The binder covered a face of the target's β-sheet, the exposed strand at its edge, and the helices beside that edge, a surface mixing aromatic and aliphatic side chains with acidic ones. The target was a type III secretion protein from Hyphomicrobiales, possibly a single domain of it, and the binder was a 67-residue minibinder.

Target: MSIETFKSLLTAFGDGIGLPGLEPDPEGYVALGFDDLQVHLQYEADDDVVVAFCKIGTIDEDRREGILAWLLGANLFWQATRGATIAIDPVEDLVFVQQRLELERTEPARFEGWLGTFVDVADHWQGRLAAVNAGEPIDADSTPGPTAGGSDIQILV

Starting binder: VDEELEEVDEVIVFVFLRRKYGLDGVSFKEALENNIFGDLEELVRIYAAILARQIRRRRFRRRRRRR

Predicted complex (target, then binder):
Amino acid sequence: MSIETFKSLLTAFGDGIGLPGLEPDPEGYVALGFDDLQVHLQYEADDDVVVAFCKIGTIDEDRREGILAWLLGANLFWQATRGATIAIDPVEDLVFVQQRLELERTEPARFEGWLGTFVDVADHWQGRLAAVNAGEPIDADSTPGPTAGGSDIQILV
Amino acid sequence: VDEELEEVDEVIVFVFLRRKYGLDGVSFKEALENNIFGDLEELVRIYAAILARQIRRRRFRRRRRRR
């Protein structure tokens, strides 16, 4: 498998949503806009994977410990993240949703479904984090992720 | 409405790339103020510039526009 596999998957994805010729840059990188989300995809040759990552917000300093515990709870067995990981860069105080996809045995439909699920998860947690940062209670993270099986990805023109 | 160009957030690209340069503990601001970007600064700008031109793609309108 190779960067050409990623290029092929991305082109097929773009074809399916009316964006012909969608491909990564020479470094194997592309960014896609989904409403107010910016989803980054980077091919990494070492493990033949694509890394998806999306900033979903920042941390309210006054409630940092509670928010971090809450986000760690969301990662528990990936129940609330549907396989993705919520992570923090403590240097920039940026919260990310991130996930790796192995390209071996990845068909166009799996890539599309995976990316759609990733976007739904990022969108859900961006909203939850924004609400908490705005002063809403830090609830137990038993709140489910996005609707199961229910990612739609459309790039509108 | 016309297609809108989507600028890539340089800080996000920096956070992603700095791990490859041994700068995991360095903020974007710190790197700029102390001139310790080295080759990473140009790479971040190359990523951001290339993607800005390539992602003037349409945005997904996903939550209220399902078919």
């Amino acid at each position: 498998m190779s960067i050409e596999t990623f290029k092929s998957l991305l082109t097929a994805f773009g074809d399916g949503i009316g964006l012909p010729g969608l491909e990564p840059d020479p470094e194997g990188y592309v960014a896609l806009g989904f409403d107010d989300l910016q989803v980054h995809l980077q091919y990494e040759a070492d493990d033949d994977v694509v890394v998806a990552f999306c900033k979903i917000g920042t941390i309210d300093e006054d409630r940092r410990e509670g928010i971090l515990a809450w986000l760690l709870g969301a990662n528990l067995f990936w129940q609330a993240t549907r396989g993705a990981t919520i992570a923090i860069d403590p240097v920039e105080d940026l919260v990310f949703v991130q996930q790796r996809l192995e390209l071996e045995r990845t068909e166009p439909a799996r890539f599309e479904g995976w990316l759609g699920t990733f976007v739904d998860v990022a969108d859900h947690w961006q909203g939850r984090l924004a609400a908490v940062n705005a002063g809403e209670p830090i609830d137990a993270d038993s709140t489910p992720g996005p609707t199961a099986g229910g990612s739609d990805i459309q790039i509108l023109v | 409405v016309d297609e809108e160009l989507e600028e890539v957030d340089e800080v996000i690209v920096f956070v992603f790339l700095r791990r490859k340069y041994g700068l995991d503990g360095v903020s974007f601001k710190e790197a700029l103020e102390n001139n310790i970007f080295g080759d990473l600064e140009e790479l971040v700008r190359i990523y951001a510039a290339i993607l800005a031109r390539q992602i003037r793609r349409r945005r997904f309108r996903r939550r209220r526009r399902r078919r």

All structures and all effects on binding described here were predicted by computer, and none was measured. Each step introduced mutations into the incumbent, the best binder up to that point, and was judged against it.

## Step 1: position 51

With Leu51Ile, predicted binding came out about equal to that of the starting design, which remained the incumbent. In a binder loop, leucine had rested on the target's Tyr29 and Val30, whereas isoleucine only grazed Ala31. That packing therefore seemed dispensable.

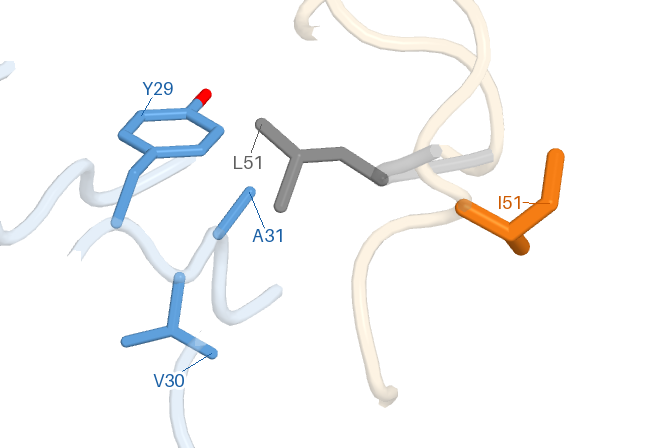
Leu51Ile near the target's Tyr29, Val30 and Ala31, with the old side chain gray, the new one orange and target residues blue. The close-ups each come from a single predicted structure, whose polar contacts are dashed; the text goes by what most predictions agree on, which may be fewer bonds.

## Step 2: position 52

With Ala52Val in place, the binder was predicted to outbind the incumbent, and replaced it. Alanine, in the binder's second strand, had made no lasting contact, but valine reached the target's Ala31, Leu32 and Gln38. The binder's Val8 also settled on target Tyr29, and its Arg53 on target Leu22. Valine favors strands, and its extra methyl groups probably filled space against the target's sheet.

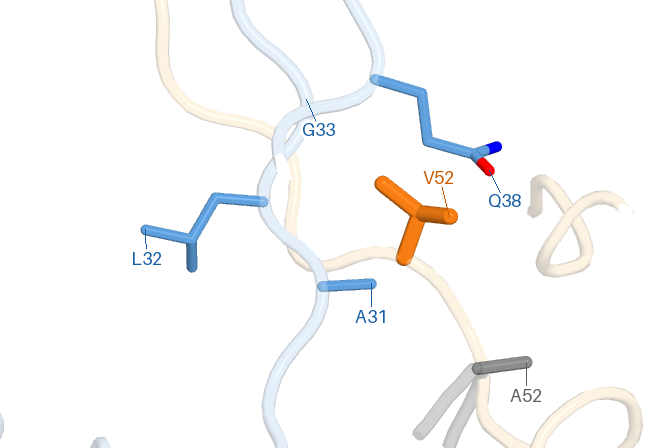
Ala52Val with the target's Ala31, Leu32, Gly33 and Gln38, the old binder overlaid on the new pose.

## Step 3: position 13

The Val13Met mutant was predicted to be affinity-neutral and was not kept. From the first helix, methionine packed against the target's Tyr29 and Phe53, where valine had only brushed Tyr29. However, the binder shifted and lost packing on target Glu27, Asp25 and Phe13, which may have cancelled the gain.

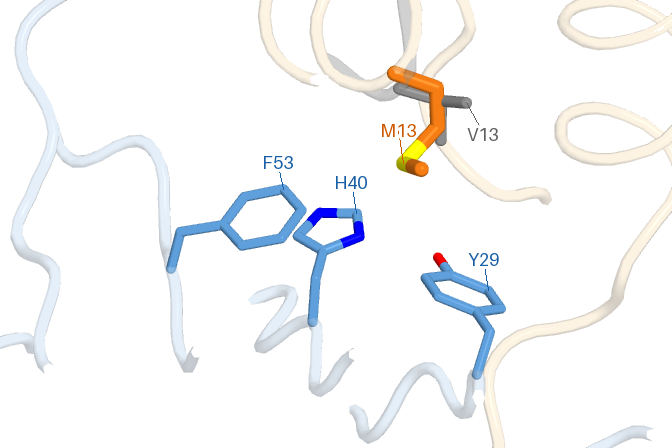
Val13Met beside the target's Tyr29, His40 and Phe53.

## Step 4: positions 8 and 12

The Val8His+Ile12Asn variant's predicted engagement with the target faded sharply, and it was discarded. The binder's Val8 had lain on target Tyr29, and its Ile12 on target His40, Phe53, Lys55 and Phe96. The variant could not be placed reliably, so its contacts were unknown. Polar side chains plausibly suited this largely aromatic surface poorly, though the two mutations could not be separated.

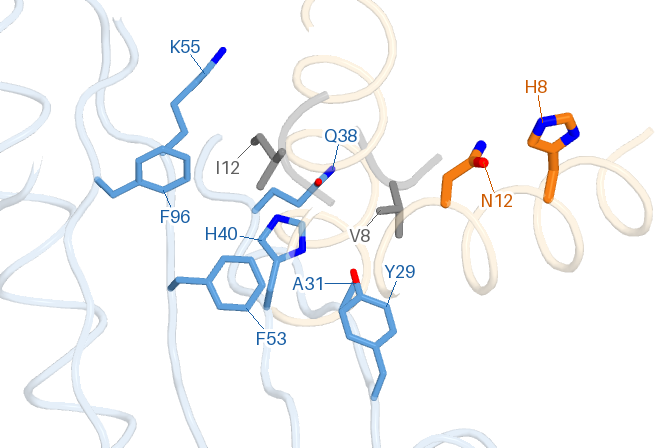
Ile12Asn and Val8His overlaid on the earlier pose, with the target's Tyr29, Ala31, Gln38, His40, Phe53, Lys55 and Phe96.

## Step 5: positions 12, 53 and 55

The predicted effect of Ile12Ala+Arg53Pro+Ile55Phe was weaker binding, so the incumbent stayed. Ala12 retained only the target's Phe96. The binder's Arg53 had paired its backbone with target Ala31 and Gly33, and proline, which has no amide hydrogen to donate, lost that pairing. Phenylalanine at 55 gave up a backbone bond to target Gly33 and packing on Phe13, Ile17 and Phe34, and the pose moved. Any of the three could have been responsible.

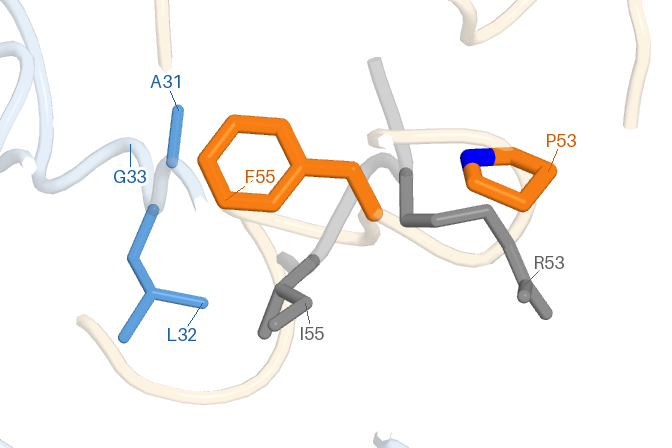
Ile55Phe and Arg53Pro with the target's Ala31, Leu32 and Gly33, the old binder overlaid on the new pose.

## Step 6: positions 12, 58 and 67

The sequence containing Ile12Leu+Arg58Lys+Arg67Gln was predicted to bind more loosely and was dropped. Leucine kept the target's Lys55 and Phe96 but no longer reached His40 or Phe53. Binder positions 58 and 67 had no stable contact before or after, which suggested, without proving, that isoleucine's particular shape mattered.

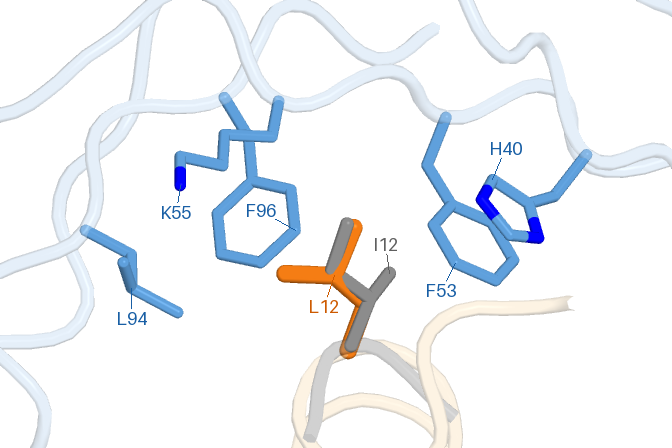
Ile12Leu among the target's His40, Phe53, Lys55, Leu94 and Phe96.

## Step 7: positions 58 and 63

With Arg58Val+Arg63Lys, computed binding came out weaker, and the incumbent stood. Neither arginine, both in the fourth helix, had held the target steadily. Val58 gained packing on target Ile17 and Phe34 and a backbone bond to Gly33, while Lys63 skimmed Leu156. The binder moved, though, and its Val8 and Ile50 left target Tyr29 while its Val52 left Ala31, perhaps costing more than was gained.

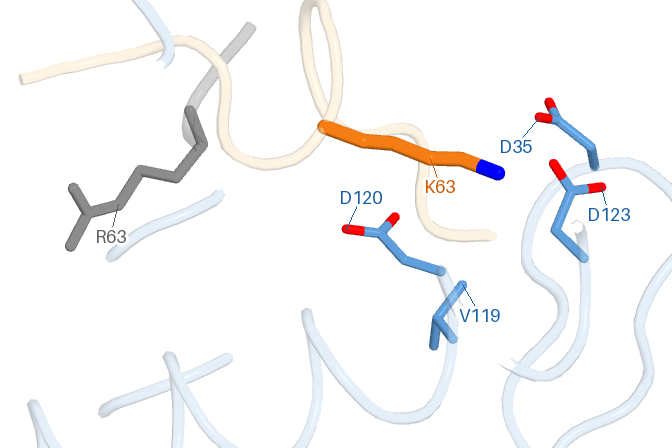
Arg63Lys with the target's Asp35, Val119, Asp120 and Asp123, the old binder overlaid on the new pose.

## Step 8: position 54

With Gln54Thr in place, the binder was predicted to underperform the incumbent, and the mutation was set aside. Both side chains, in the second strand, lay only lightly against the target's Leu19 and Gly33, and glutamine had also brushed Asp35. So small a difference did not explain the result.

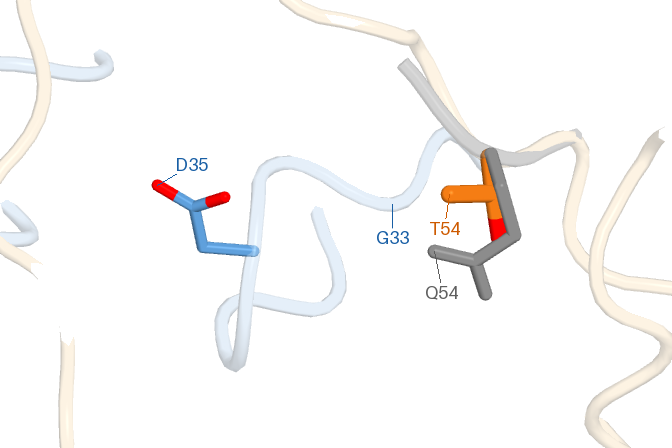
Gln54Thr next to the target's Gly33 and Asp35.

## Step 9: positions 53 and 61

Arg53Val+Arg61Asn was classed as neutral for predicted affinity and was not adopted. Valine preserved the backbone pairing with the target's Ala31 and Gly33, kept Leu22 and added Leu32. Asn61 lost only faint contacts with target Asp120 and Gly149, and the binder's Tyr47 came off target Glu27. Position 53 apparently depended more on its backbone than on its charge.

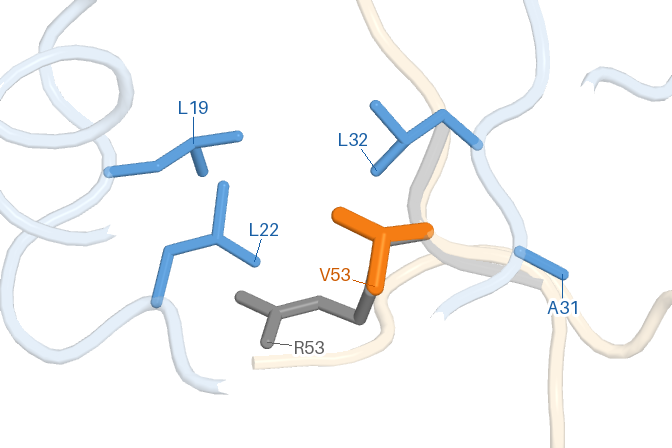
Arg53Val with the target's Leu19, Leu22, Ala31 and Leu32.

## Step 10: positions 8 and 57

The Val8Ala+Arg57Tyr variant's modelled engagement with the target faded, leaving the incumbent unchanged. Ala8 still touched target Tyr29. At the start of the fourth helix, tyrosine traded arginine's salt bridge to target Asp123 for a hydrogen bond to Asp120 and added packing on Phe34 and Val119. These contacts offered no clear cause, although the smaller alanine or the bulky ring may have fitted less well.

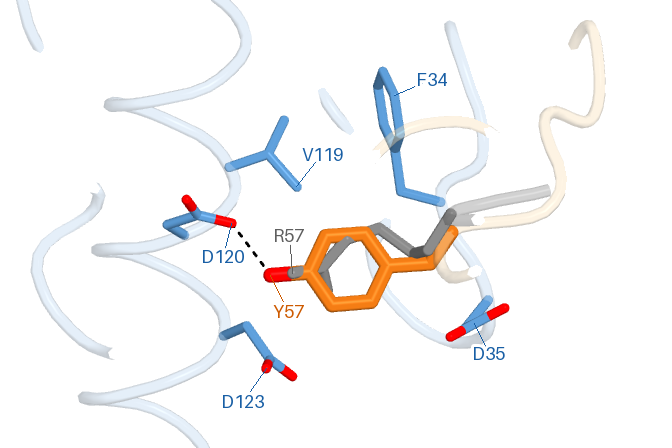
Arg57Tyr among the target's Phe34, Asp35, Val119, Asp120 and Asp123.

## Step 11: position 20

The expected effect of Lys20Tyr was neither stronger nor weaker binding, so lysine stayed. In the first helix, a salt bridge to the target's Glu44 became a hydrogen bond to the same residue. Either polar partner seemed adequate.

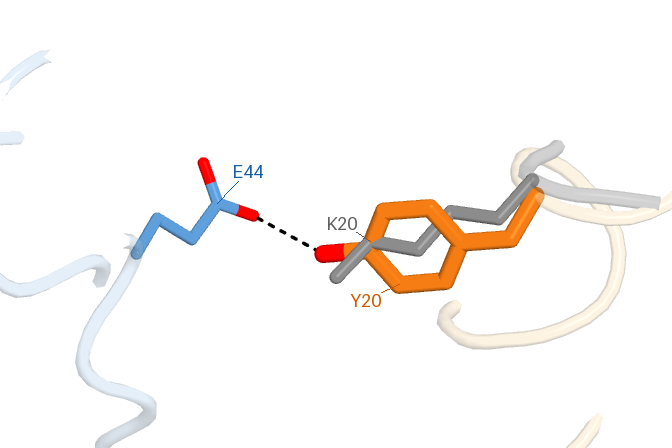
Lys20Tyr beside the target's Glu44.

## Step 12: positions 16 and 52

The sequence containing Phe16His+Val52Leu bound more loosely in the prediction and was rejected. Histidine kept the target's Gln42 and Phe53 and hydrogen-bonded to Gln42, but lost Val51. Leucine kept valine's partners and added target Gly33. The binder's Gln54 gained contacts, while its Val8 left target Tyr29, Lys20 lost its bridge to Glu44, and Tyr47 lost its bond to Gln42. A more polar ring or a longer side chain could each have unsettled the fit.

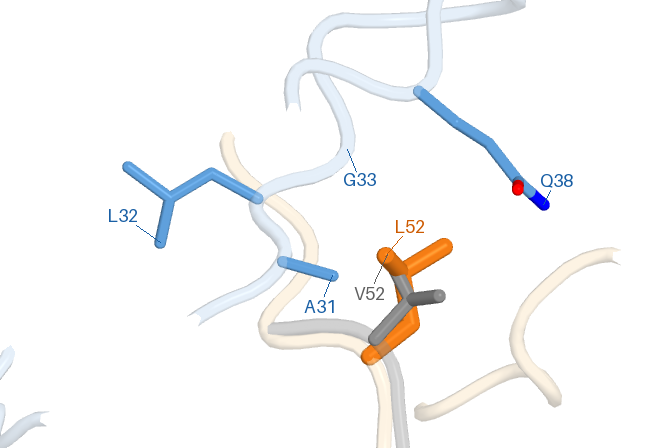
Val52Leu against the target's Ala31, Leu32, Gly33 and Gln38.

## Step 13: position 6

With Glu6Arg, modelled binding came out level with the incumbent, which was retained. Glutamate, in the first strand, had hydrogen-bonded to the target's Gln38, whereas arginine merely approached Asp35 and Asp36. Neither the old bond nor the new positive charge appeared to matter much.

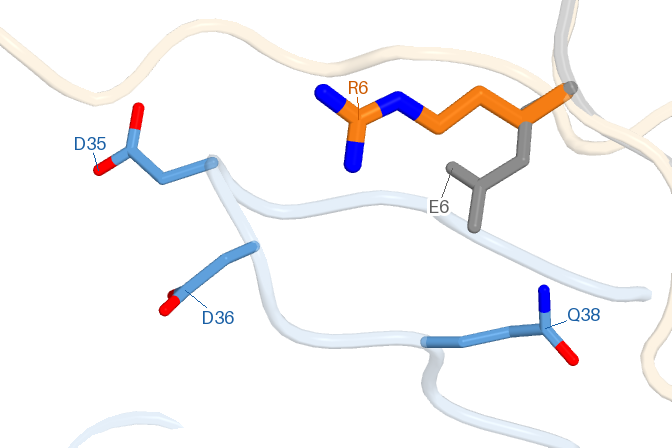
Glu6Arg near the target's Asp35, Asp36 and Gln38.

## Step 14: positions 36 and 57

With Ile36Glu+Arg57Leu in place, the binder was predicted to outbind the incumbent, and both mutations were carried forward. Binder loop position 36 made no steady contact in either form. Leucine gave up the salt bridge to the target's Asp123 but added packing on Phe34 and a backbone hydrogen bond to Asp35. The binder's Ile55 also paired with the backbone of target Asp35, and its Arg61 took over the bridge to Asp123. Leucine probably let the strand pairing extend, although a contribution from Glu36 could not be excluded.

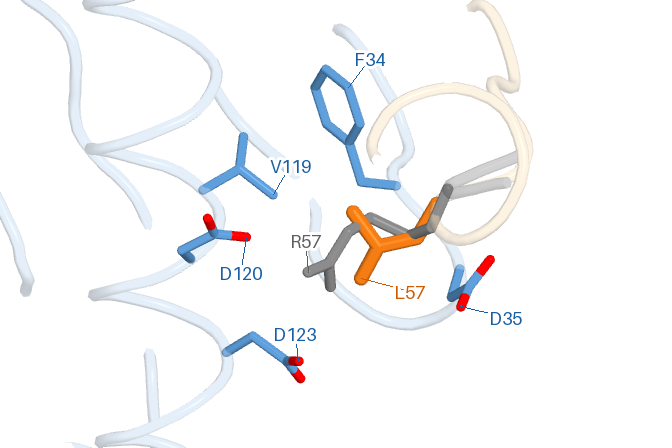
Arg57Leu among the target's Phe34, Asp35, Val119, Asp120 and Asp123.

## Step 15: positions 50 and 63

The Ile50Val+Arg63Trp mutant was predicted to be affinity-enhancing and became the incumbent. Val50 packed on the target's Asp25 and Tyr29, as isoleucine had. The binder's Arg63 by now lay on target Gly16 and Ile17, hydrogen-bonding to the Gly16 backbone, and tryptophan preserved all this while extending to Phe13 and Glu112. The binder's Phe60 gained target Val119, though its Val52 lost Gln38. A flat ring can lie close over a helix at a glycine, making tryptophan the likelier contributor, but it was not tested alone.

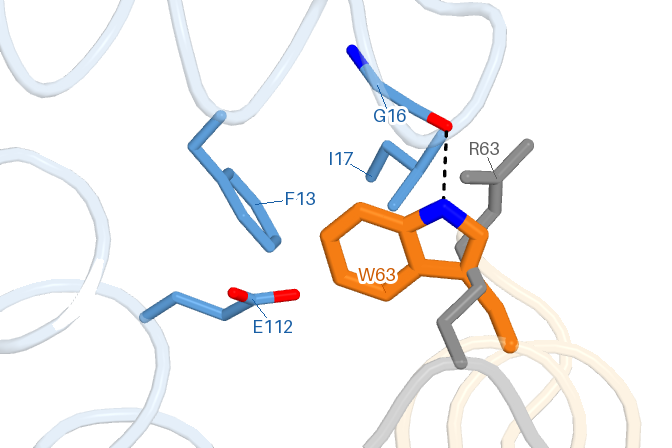
Arg63Trp against the target's Phe13, Gly16, Ile17 and Glu112.

## Step 16: positions 8, 18 and 53

Predicted engagement of the Val8Asp+Arg18Glu+Arg53Leu variant fell steeply, and it was abandoned with no dependable pose. The binder's Arg18 had formed a salt bridge with target Asp89, which glutamate would be expected to repel. Aspartate put a charge where Val8 had lightly touched target Tyr29, Ala31, Gln38 and His40. Arg53 had packed on target Leu19 and Leu22, but since valine had been tolerated there, the new acids were more suspect than leucine.

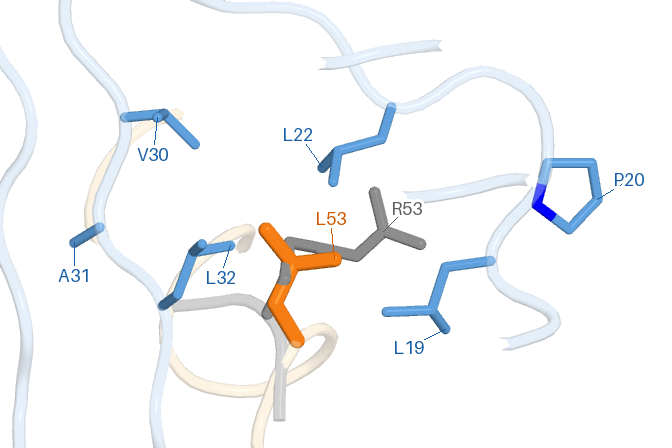
Arg53Leu with the target's Leu19, Pro20, Leu22, Val30, Ala31 and Leu32.

## Step 17: positions 14 and 59

The computed effect of Phe14His+Arg59Tyr was weaker binding, and the pair was not kept. Binder position 14 only grazed the target's Glu92 with either ring. Tyrosine packed on target Ile17, where arginine had made no lasting contact, and the binder's Arg18 and Val52 gained target Val91 and Gln38, respectively. These contacts did not account for the decline, though histidine might have supported the binder's own fold less well.

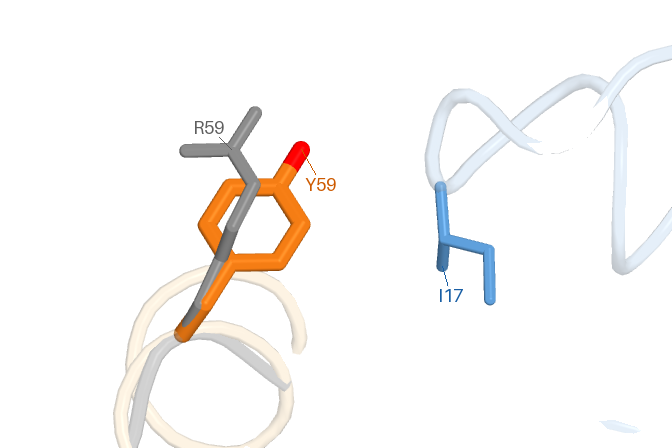
Arg59Tyr beside the target's Ile17.

## Step 18: positions 6, 18 and 50

The sequence containing Glu6Leu+Arg18Val+Val50Ile was predicted to bind far more loosely and was discarded, with no trustworthy placement on the target. The binder's Glu6 had only skirted target Asp35 and Gln38, and isoleucine at 50 had sat on target Asp25 and Tyr29 in earlier incumbents. That pointed to the loss of Arg18 and its bridge to target Asp89, as in step 16, though neither step isolated it.

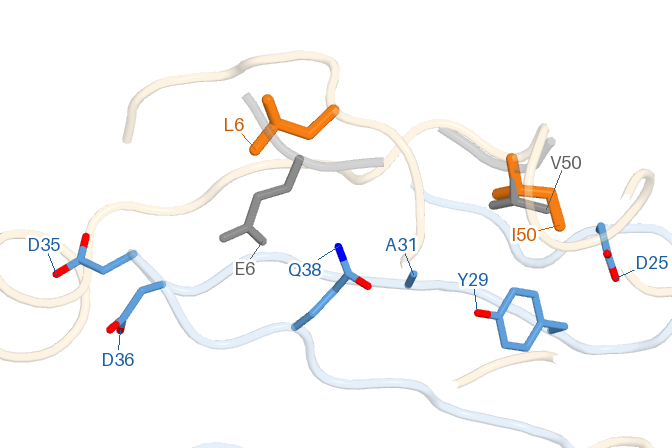
Val50Ile and Glu6Leu with the target's Asp25, Tyr29, Ala31, Asp35, Asp36 and Gln38.

## Step 19: positions 54, 56 and 59

With Gln54Val+Arg56Pro+Arg59Tyr, predicted binding came out stronger, and all three were kept. Valine packed on the target's Gly33, which glutamine had only brushed. Proline, like arginine, scarcely met target Asp35, but may have stiffened the loop before the fourth helix. Tyrosine again covered target Ile17 and now also hydrogen-bonded to its backbone. The binder's Val1, Glu3 and Val52 gained target Gly18, Leu19 and Gln38, respectively, while its Arg53 left Leu22 and its Ile55 left Phe13. Tyr59 had also appeared in step 17, so its companions evidently mattered, and no single mutation could be credited.

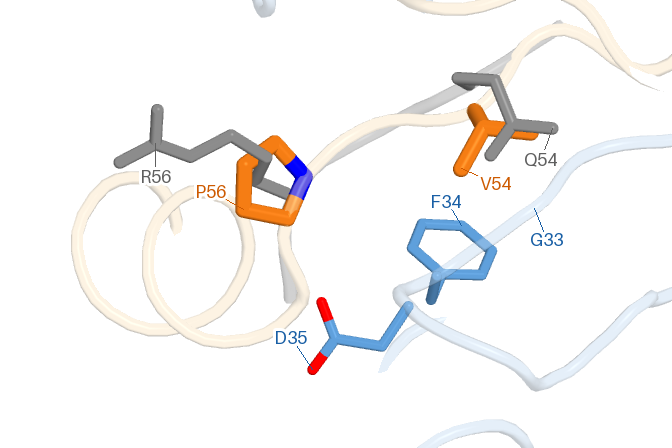
Gln54Val and Arg56Pro along the target's Gly33, Phe34 and Asp35.

## The resulting design

The best design overall came from step 19 and carried Ile36Glu+Ile50Val+Ala52Val+Gln54Val+Arg56Pro+Arg57Leu+Arg59Tyr+Arg63Trp. It was predicted to bind far better than the start, with a confidently modelled interface.

Final binder: VDEELEEVDEVIVFVFLRRKYGLDGVSFKEALENNEFGDLEELVRIYAAVLVRVIPLRYFRRWRRRR

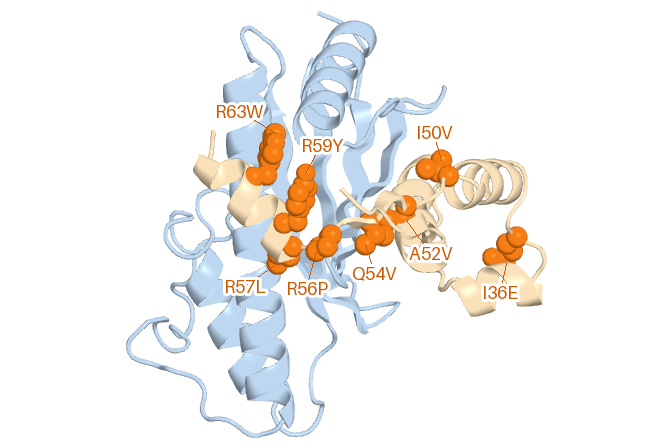
The final complex, with the target pale blue, the binder pale orange and the side chains that differ from the start as orange spheres.

## What the predictions favored

On the target's sheet, the predictions favored hydrophobic binder residues: Ile12 against His40, Phe53, Lys55 and Phe96, Phe16 against Gln42 and Phe53, and Val8 against Tyr29. They also favored keeping the binder's Arg18 opposite target Asp89. Every variant altering these positions fared worse, although each carried other mutations too.

Along the target's edge from Ala31 to Asp35, they favored a binder strand with backbone pairing at 53 and 55 and compact, branched side chains in Val52, Val54 and Ile55. Val52 was the only gain traced to a single mutation.

Beyond the strand, the favored binder had Leu57 on target Phe34 and the aromatic Tyr59, Phe60 and Trp63 over the patch around target Phe13, Gly16 and Ile17. Its Arg61, Arg64 and Arg67 supplied positive charge for the target's Asp120, Asp123 and Glu112.

The choices to avoid, on these predictions, were threonine at binder position 54 and, less certainly, polar residues at 8, 12, 14 or 16, loss of arginine at 18, and proline within the paired strand. Added contacts were a poor guide when the binder shifted and gave up others to make them.